# Designing a minibinder against the flagellar chaperone FliS

The target is FliS, a flagellar export chaperone from Microbacteriaceae: MPTAAQTYRDNAILSASPSRLLTMLYDRLLLDLNTAKDALDAGDLAVADYRLTHAVDILSALAGSLRLDVWNAAESLLGLYIYVSNALIHCRVTRDVTLVIEAVALLEPLRQAWHQAADSLSAGTSWEVDAADDNSEVVAIA

The starting design is an 84-residue, three-helix minibinder: DDEEDLEEFRRLFRALFEALEERFEDVDLEDLPEEARRLIRKALEFWREGAEAAEDIKDPESFGERYREFKERFAEEARKLLSS

Predicted complex (target, then binder):
Amino acid sequence: MPTAAQTYRDNAILSASPSRLLTMLYDRLLLDLNTAKDALDAGDLAVADYRLTHAVDILSALAGSLRLDVWNAAESLLGLYIYVSNALIHCRVTRDVTLVIEAVALLEPLRQAWHQAADSLSAGTSWEVDAADDNSEVVAIA
Amino acid sequence: DDEEDLEEFRRLFRALFEALEERFEDVDLEDLPEEARRLIRKALEFWREGAEAAEDIKDPESFGERYREFKERFAEEARKLLSS
């Protein structure tokens, strides 16, 4: 029987729109990276390896999501995700925490931009406190 | 509704590009390696070009079908990753 926290998380994930899933993926990505950074600093290589691997899996899903196959420029955008993925894979070998710090610095503005974009599409101005969740208008692009 | 999905995609892509441009213009990137800075500039170019290309999509029906299939696959993969 799952815990109350696990049940809550499972329900939020199952009910989330694609747009919310995208921002949740970015949130988890940065959580994984910051946890990996802390684990590397503490010498906990098992946790670091798990978190770095999970982060690479998220980056792979984001890269696949950008391939809508509607234009030829997808390769330049994929370069960013491939660059970060390679840095994290190399971090598993070298244990160079600066590769994770670089990834965080690069991805944090992306996370914030996605939240800002999603917020701007859901409402006109200051809706986040007052708005009812209507999901019918939420659309995700990865 | 394919036309609504296409316009929603256009709005999101434009909003994302504008947010990315604003944040990277305001962020001091001196601590990043030159290759990372170069990739950021290329990514911003990609998002700008993608926003323009989305305005040029002429077949909403073909786009809408691919977009809905993509959304379903993305959601399933995302749910697996968020649960692990």
């Amino acid at each position: 029987m799952p815990t109350a926290a696990q049940t809550y998380r499972d329900n939020a994930i199952l009910s989330a729109s694609p747009s919310r899933l995208l921002t949740m993926l970015y949130d988890r990505l940065l959580l994984d990276l910051n946890t990996a950074k802390d684990a590397l600093d503490a010498g906990d290589l098992a946790v670091a390896d798990y978190r770095l691997t999970h982060a690479v899996d998220i980056l792979s899903a984001l890269a696949g999501s950008l391939r809508l196959d509607v234009w030829n420029a997808a390769e330049s955008l994929l370069g960013l995700y491939i660059y970060v993925s390679n840095a994290l894979i190399h971090c598993r070998v070298t244990r160079d925490v600066t590769l994770v710090i670089e990834a965080v610095a690069l991805l944090e503005p992306l996370r914030q931009a996605w939240h800002q974009a999603a917020d701007s599409l859901s409402a006109g101005t200051s809706w986040e406190v007052d708005a009812a969740d209507d999901n019918s208008e939420v659309v995700a692009i990865a | 509704d394919d036309e609504e999905d296409l316009e929603e995609f256009r709005r999101l892509f434009r909003a994302l590009f504008e947010a990315l441009e604003e944040r990277f213009e305001d962020v001091d990137l001196e601590d990043l390696p030159e290759e990372a800075r170069r990739l950021i500039r290329k990514a911003l170019e990609f998002w700008r070009e993608g926003a323009e290309a989305a305005e040029d999509i002429k077949d909403p029906e073909s786009f809408g079908e691919r977009y809905r299939e993509f959304k379903e696959r993305f959601a399933e993969e995302a749910r697996k990753l968020l649960s692990s």

Binder helix 1 initially lies along the FliS stretch from P109 to L121. Helix 2 meets FliS A73, L77, L80 and Y83, while helix 3 reaches FliS I13, L21 and L25. Much of this surface is hydrophobic.

All structures and changes in binding here come from a computer model, and none is measured. Each step swaps binder residues in the parent sequence, meaning the best design up to that point.

## Step 1: L12Y

Binder L12, in helix 1, touches FliS W114, L121, A140 and I141. Swapping it for tyrosine is expected to enhance affinity, and the variant becomes the parent sequence.

The binder shifts, and Y12 rests against target S19, A117 and L121. The larger ring probably bridges these helical surfaces better than leucine can.

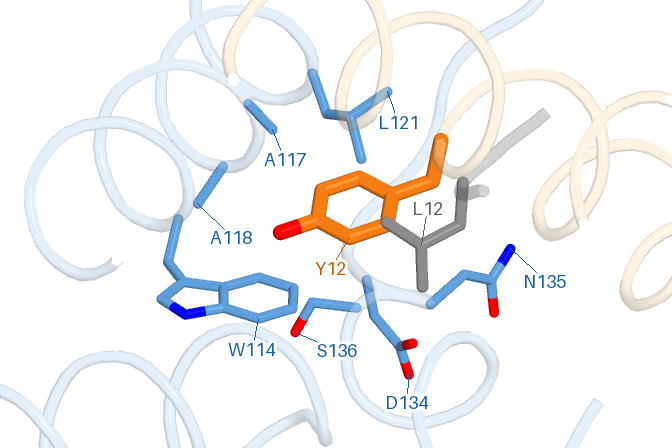
L12Y near FliS W114, A117 and L121, with the old side chain gray, the new one orange and target residues blue. Throughout, dashed lines are the polar contacts of just the one model drawn; a bond that most other predictions lack is treated as absent in the text.

## Step 2: R23E, L81V

Binder R23, in helix 1, hydrogen-bonds to FliS Q116, and L81, in helix 3, touches FliS L25, D57 and I58. With glutamate and valine in their places, predicted binding is stronger, so both are kept.

E23 preserves the Q116 bond, while the shorter V81 trades target L25 for A61. These modest changes do not clearly explain the gain.

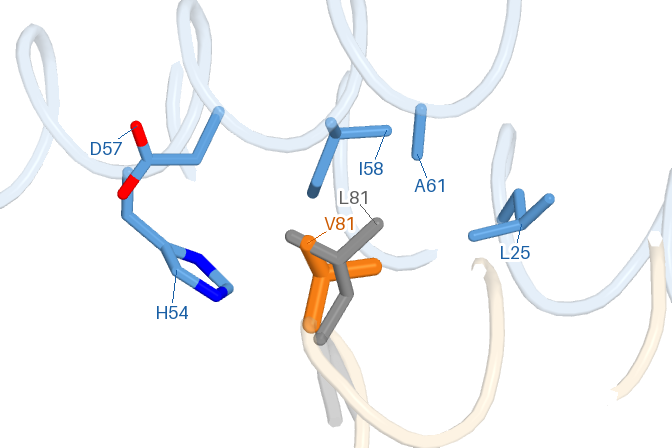
L81V beside FliS L25, D57, I58 and A61.

## Step 3: L6V, L32H, A75M, E77D

Binder L6 has no lasting contact, and loop residue L32 grazes FliS E102, A105 and L106. In helix 3, A75 touches FliS L14 and E77 brushes A61. Predicted affinity decreases with these four swaps, and the parent sequence stands.

H32 hydrogen-bonds to target E102 and M75 reaches target P18 and L21, but binder Y67 and F70 lose P18. Methionine may crowd its neighbors off that proline.

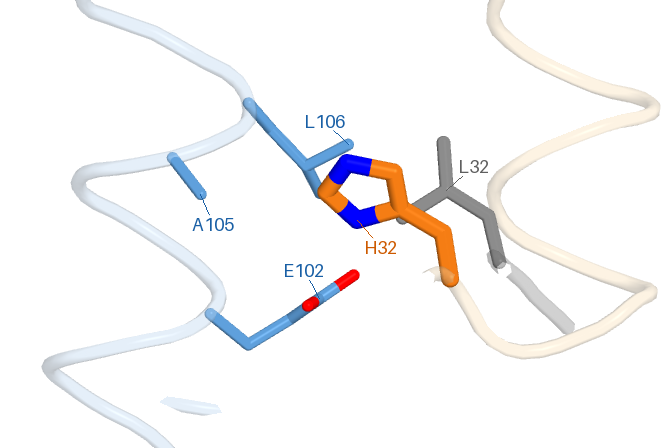
L32H next to FliS E102, A105 and L106.

## Step 4: Y12I, E49F, K58A, F70L

Binder Y12 spans FliS S19, A117 and L121, and F70, in helix 3, covers FliS P18. E49 and K58 lie off the interface. The variant is a much poorer predicted binder and is dropped.

I12 loses target S19 and A117, and L70 only skims target R67. Removing both rings plausibly leaves gaps, though their effects cannot be separated.

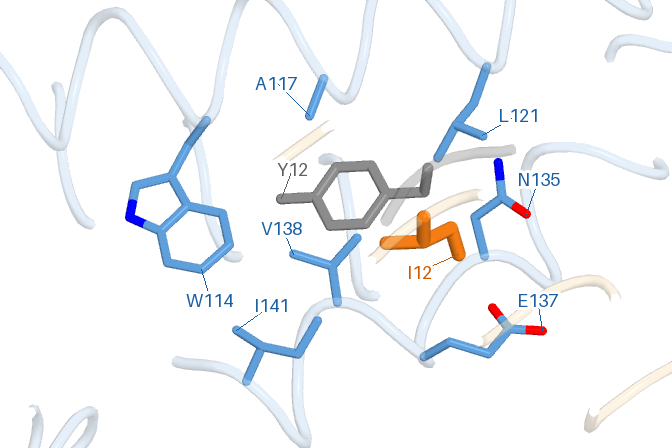
Y12I among FliS A117, L121, E137 and V138.

## Step 5: A43V, F46E, F70E

In helix 2, binder A43 lightly touches FliS S76, L77 and L80, and F46 lies on A73, A74 and L77. Binder F70 still covers target P18. Predicted affinity increases, and all three swaps carry forward.

The binder repositions. V43 meets target S76, E46 hydrogen-bonds to that serine's side chain and backbone, and E70 forms a salt bridge with target R67. These polar pairings appear to outweigh the lost rings and the like charge of nearby FliS E75.

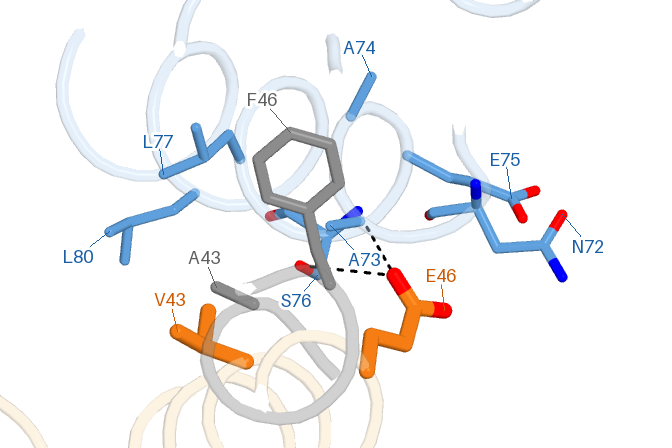
F46E and A43V near FliS A73, E75, S76 and L77.

## Step 6: A36L, K42Y, A53M, R66Q

In helix 2, binder A36 sits against FliS Y83 and L106, K42 touches S76, and A53 has no partner. Binder R66 is near the like-charged FliS R67. This set is expected to reduce affinity and is discarded.

Y42 bonds to target E75, M53 reaches target N72, and Q66 removes a repulsion. However, L36 exchanges target L106 for E102, so it may be too bulky for the alanine's niche.

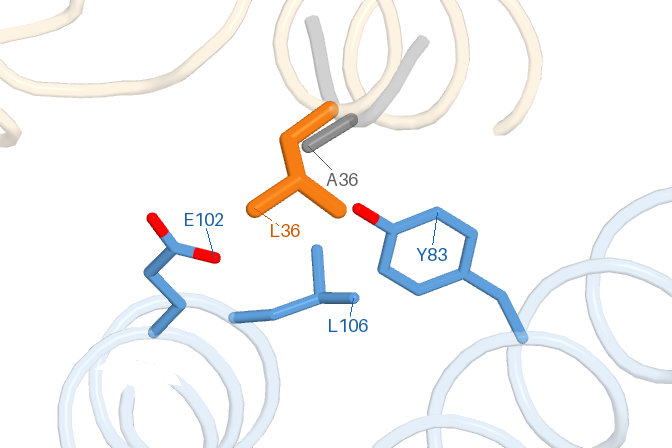
A36L beside FliS Y83, E102 and L106.

## Step 7: L39M, A53L, F74V

Binder L39, in helix 2, touches FliS G79, L80 and Y83, while A53 is free. F74, in helix 3, nestles among FliS P18, L22, L25, S65 and V139. Predicted binding is far weaker, leaving the parent sequence unchanged.

M39 keeps the same partners and L53 adds target N72, but V74 merely grazes target S65. Emptying the phenylalanine's pocket is the likeliest cause.

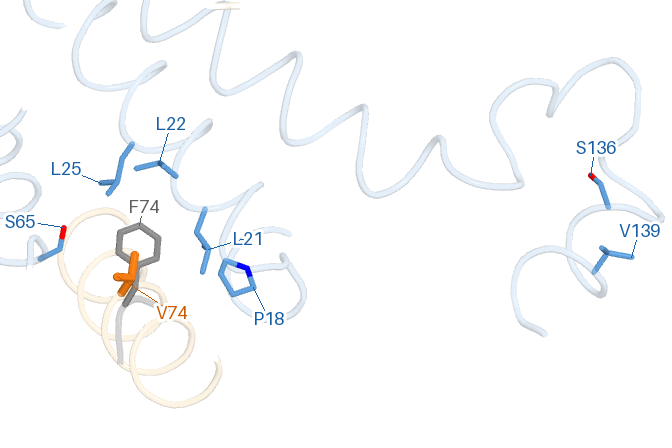
F74V among FliS P18, L22, L25 and S65.

## Step 8: F9Y, F13L, E23Y, A78V

In helix 1, binder F9 touches FliS W71, F13 brushes A73, and E23 bonds to Q116. Binder A78, in helix 3, faces FliS L21 and L25. The result is a poorer predicted binder and is set aside.

Y9 bonds to the backbone of target L68 and V70, L13 makes no contact, Y23 retains the Q116 bond and V78 adds target I13. The binder shifts and its W47 leaves target A73 and W114, which may offset those gains.

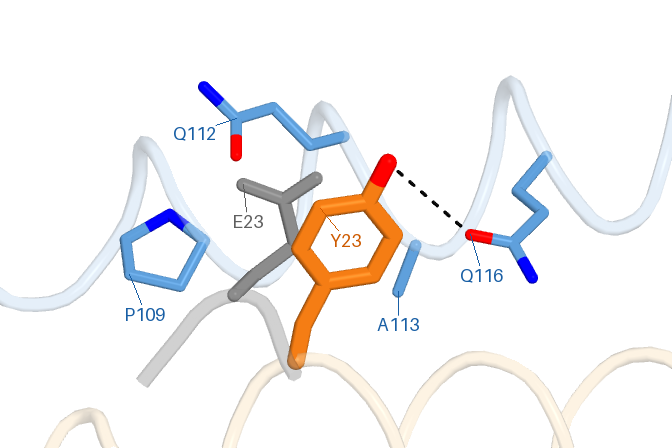
E23Y near FliS Q112, A113 and Q116.

## Step 9: E46L, E70L

Binder E46 hydrogen-bonds to FliS S76, and E70 pairs with FliS R67. Making both leucine is expected to reduce affinity, so the glutamates stay.

The leucines touch those same target residues but can form neither hydrogen bonds nor a salt bridge. This suggests that at least one of the polar pairings matters.

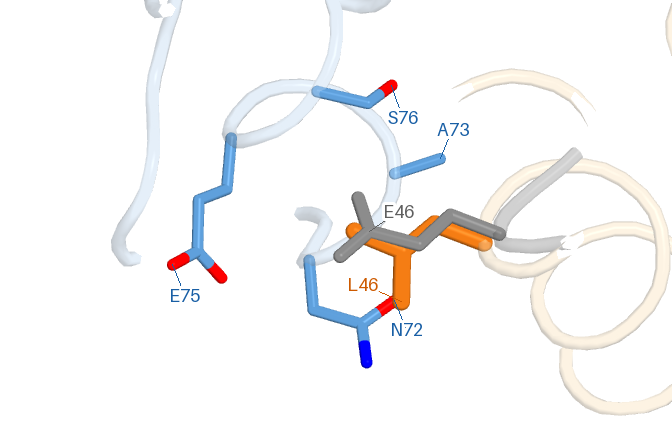
E46L beside FliS E75 and S76.

## Step 10: E8N, R79T, V81N

Binder E8, in helix 1, touches FliS L121 and is near acidic D134 and E137. In helix 3, R79 bonds to the backbone of FliS I13, L14 and A16, and V81 touches L25. Predicted affinity decreases sharply, and the swaps are dropped.

N8 escapes the repulsion, but T79 only touches target I13 and N81 sits loosely. Threonine is probably too short to reach the backbone carbonyls that arginine holds.

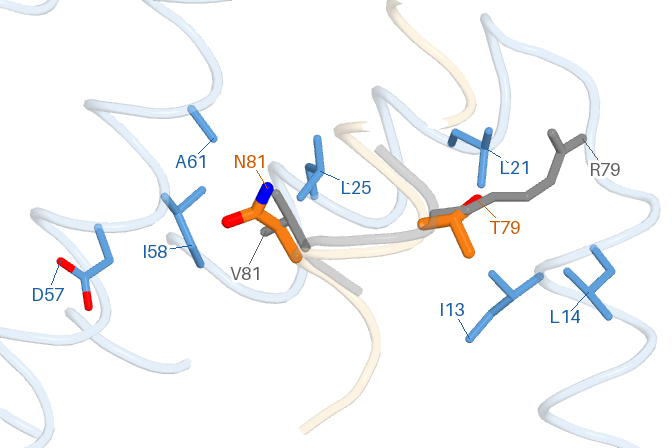
R79T and V81N near FliS I13, L14, L21 and L25.

## Step 11: L16W, F74L, S83Y

Binder L16, in helix 1, lies on FliS A113, W114 and A117. F74 fills its pocket, and S83, near the binder's end, skims FliS I13. Predicted binding is weaker, and the parent sequence remains.

W16 loses target A113, and L74 loses target L22 and L25 while gaining L21. The new tyrosine reaches target R9 and I13. Like valine, leucine seems too small for position 74.

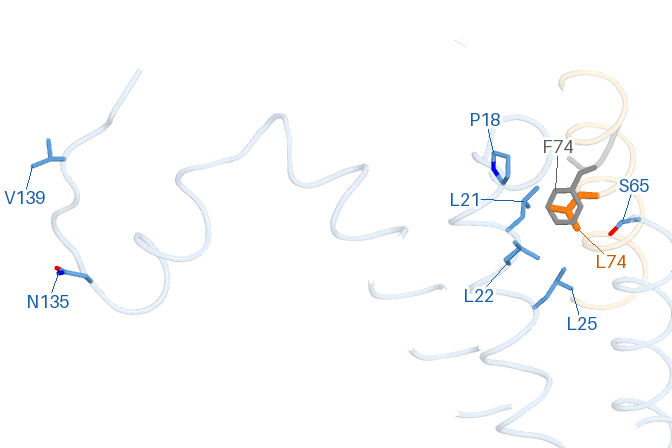
F74L among FliS P18, L21, L22 and L25.

## Step 12: E23R, A36R

Binder E23 bonds to FliS Q116, and A36 tucks against FliS Y83 and L106. Two arginines here give a much poorer predicted binder, which is discarded.

R23 lacks the Q116 bond. R36 forms a salt bridge with target E102 and bonds to target Y83, but binder E35 and L39 lose that tyrosine. The long side chain may wedge helix 2 away.

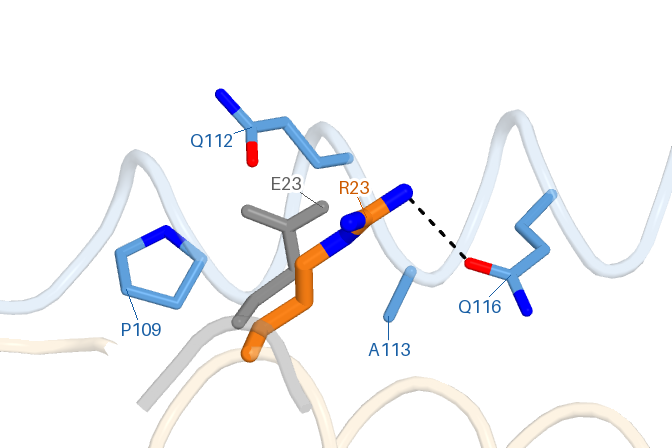
E23R near FliS P109, Q112 and Q116.

## Step 13: L20A, F24Y, W47F, K71V

In helix 1, binder L20 touches FliS L110 and A113, and F24 touches P109. Binder W47, in helix 2, meets FliS A73, L77 and W114, and K71, in helix 3, meets P18 and S136. Predicted affinity increases, making this the parent sequence.

A20 withdraws from target L110, which Y24 and F47 now both reach. Y24 also hydrogen-bonds to the backbone of target L106, and V71 keeps target P18. The smaller residues may let the rings settle closer, although no swap is tested alone.

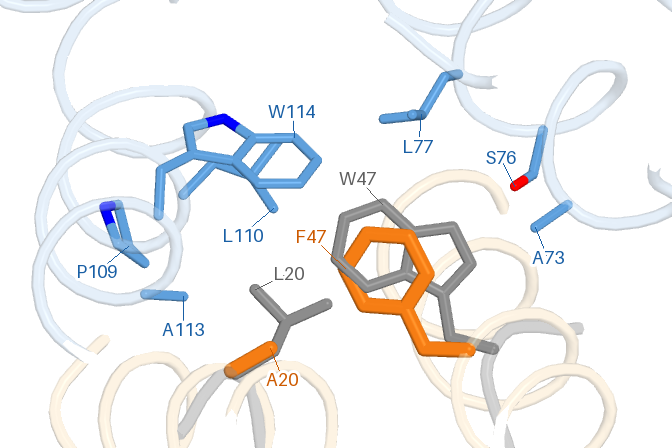
W47F and L20A around FliS L77, L110, A113 and W114.

## Step 14: L16V, L39F, A75I, A78V

Binder L16 touches FliS A113, W114 and A117, and L39 touches G79, L80 and Y83. Binder A75 faces FliS P18, and A78 faces L21 and L25. These swaps are expected to reduce affinity and are not kept.

V16 loses target A113, I75 adds target L21, and F39 and V78 keep the same partners. The extra bulk apparently buys little, but the contacts identify no clear cause.

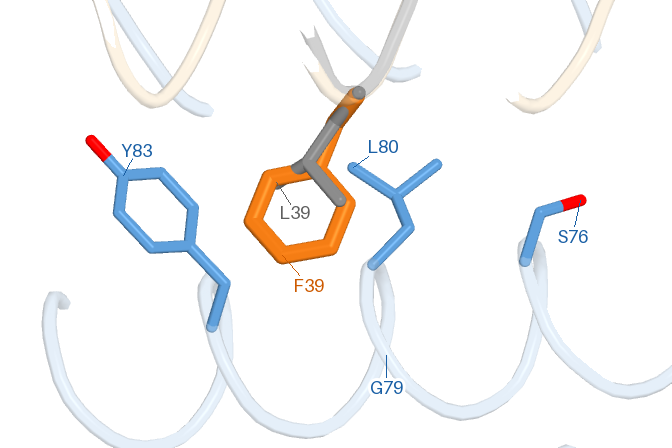
L39F against FliS G79, L80 and Y83.

## Step 15: E23V, E35Y, L39D

Binder E23 bonds to FliS Q116, while E35 and L39 both touch FliS Y83. Predicted binding is much weaker, so the parent sequence holds.

V23 cannot make the hydrogen bond, Y35 turns to target E102, and D39 loses contact as the binder shifts. Aspartate is likely a poor match for the nonpolar patch that leucine covers.

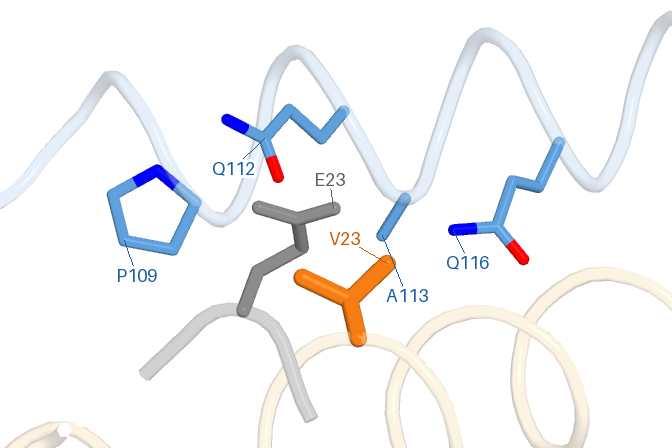
E23V near FliS P109, A113 and Q116.

## Step 16: Y12W, A36M, L82E

Binder Y12 touches FliS S19, A117, A118 and L121, and A36 touches Y83 and L106. Binder L82, late in helix 3, lies among FliS I13, M24, L25 and R28. Predicted affinity decreases greatly, and the variant is dropped.

W12 and M36 both broaden their contacts. E82 gains a salt bridge with target R28 but abandons M24 and L25, probably a poor exchange for hydrophobic burial.

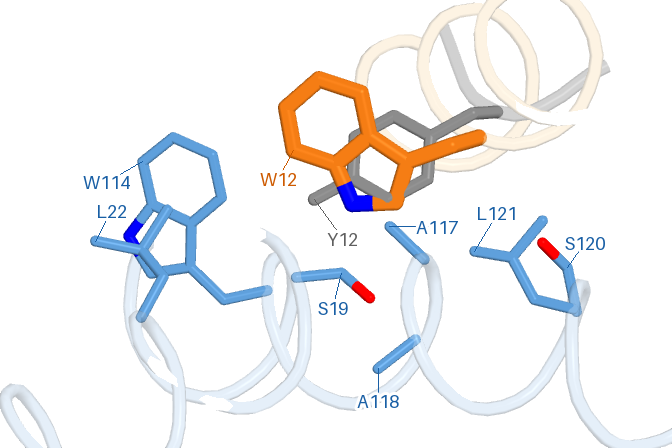
Y12W among FliS S19, W114, A117 and L121.

## Step 17: A36I, E46S, G64L, L82E

Binder A36 faces FliS Y83 and L106, E46 bonds to FliS S76, G64 is off the interface, and L82 occupies its hydrophobic patch. The combination is expected to reduce affinity greatly and is discarded.

I36 keeps its partners, but the binder shifts and its E35 and L39 leave target Y83. S46 loses the S76 bonds, and E82 again gives up target M24 and L25. That repeated loss points toward position 82 without isolating it.

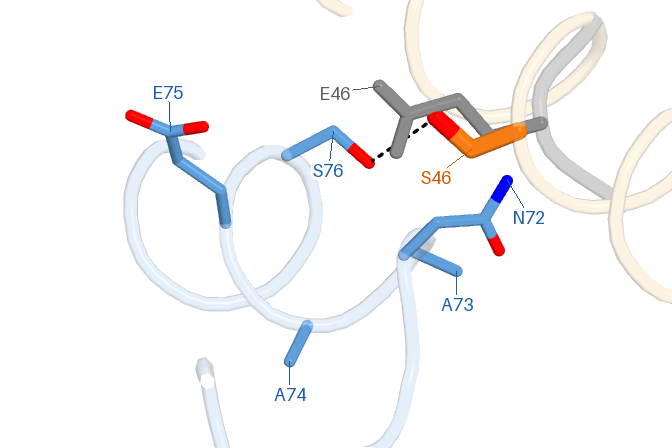
E46S near FliS N72, A73 and S76.

## The resulting design

The best design comes from step 13 and carries L12Y, L20A, R23E, F24Y, A43V, F46E, W47F, F70E, K71V and L81V. It is a far better predicted binder than the start, with a confidently modelled interface.

Its sequence is: DDEEDLEEFRRYFRALFEAAEEEYEDVDLEDLPEEARRLIRKVLEEFREGAEAAEDIKDPESFGERYREEVERFAEEARKVLSS

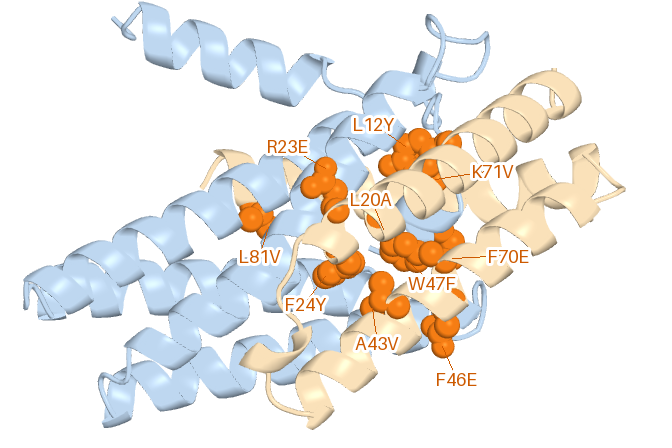
The final complex, with FliS pale blue, the binder pale orange and side chains that differ from the start as orange spheres.

## What FliS wants from a binder

The predictions favor hydrophobic anchors on all three binder helices, though most evidence comes from grouped swaps. Helix 1 uses Y12 against target A117 and L121, L16 against W114, and Y24 against P109 and L110. Helix 2 uses L39 at target L80 and Y83, and F47 between L77 and W114. Helix 3 uses the ring of F74 at target P18, L22 and L25, and L82 at M24 and L25.

They also favor polar side chains long enough to reach specific partners: binder E23 for target Q116, E46 for S76, E70 for R67, and R79 for the backbone around I13 and A16.

The model argues against shrinking binder F74 or R79, putting acids at 39 or 82, and enlarging the alanines at 36, 75 and 78. A new hydrogen bond or salt bridge does not appear to repay the loss of a well-fitted hydrophobic anchor at these positions.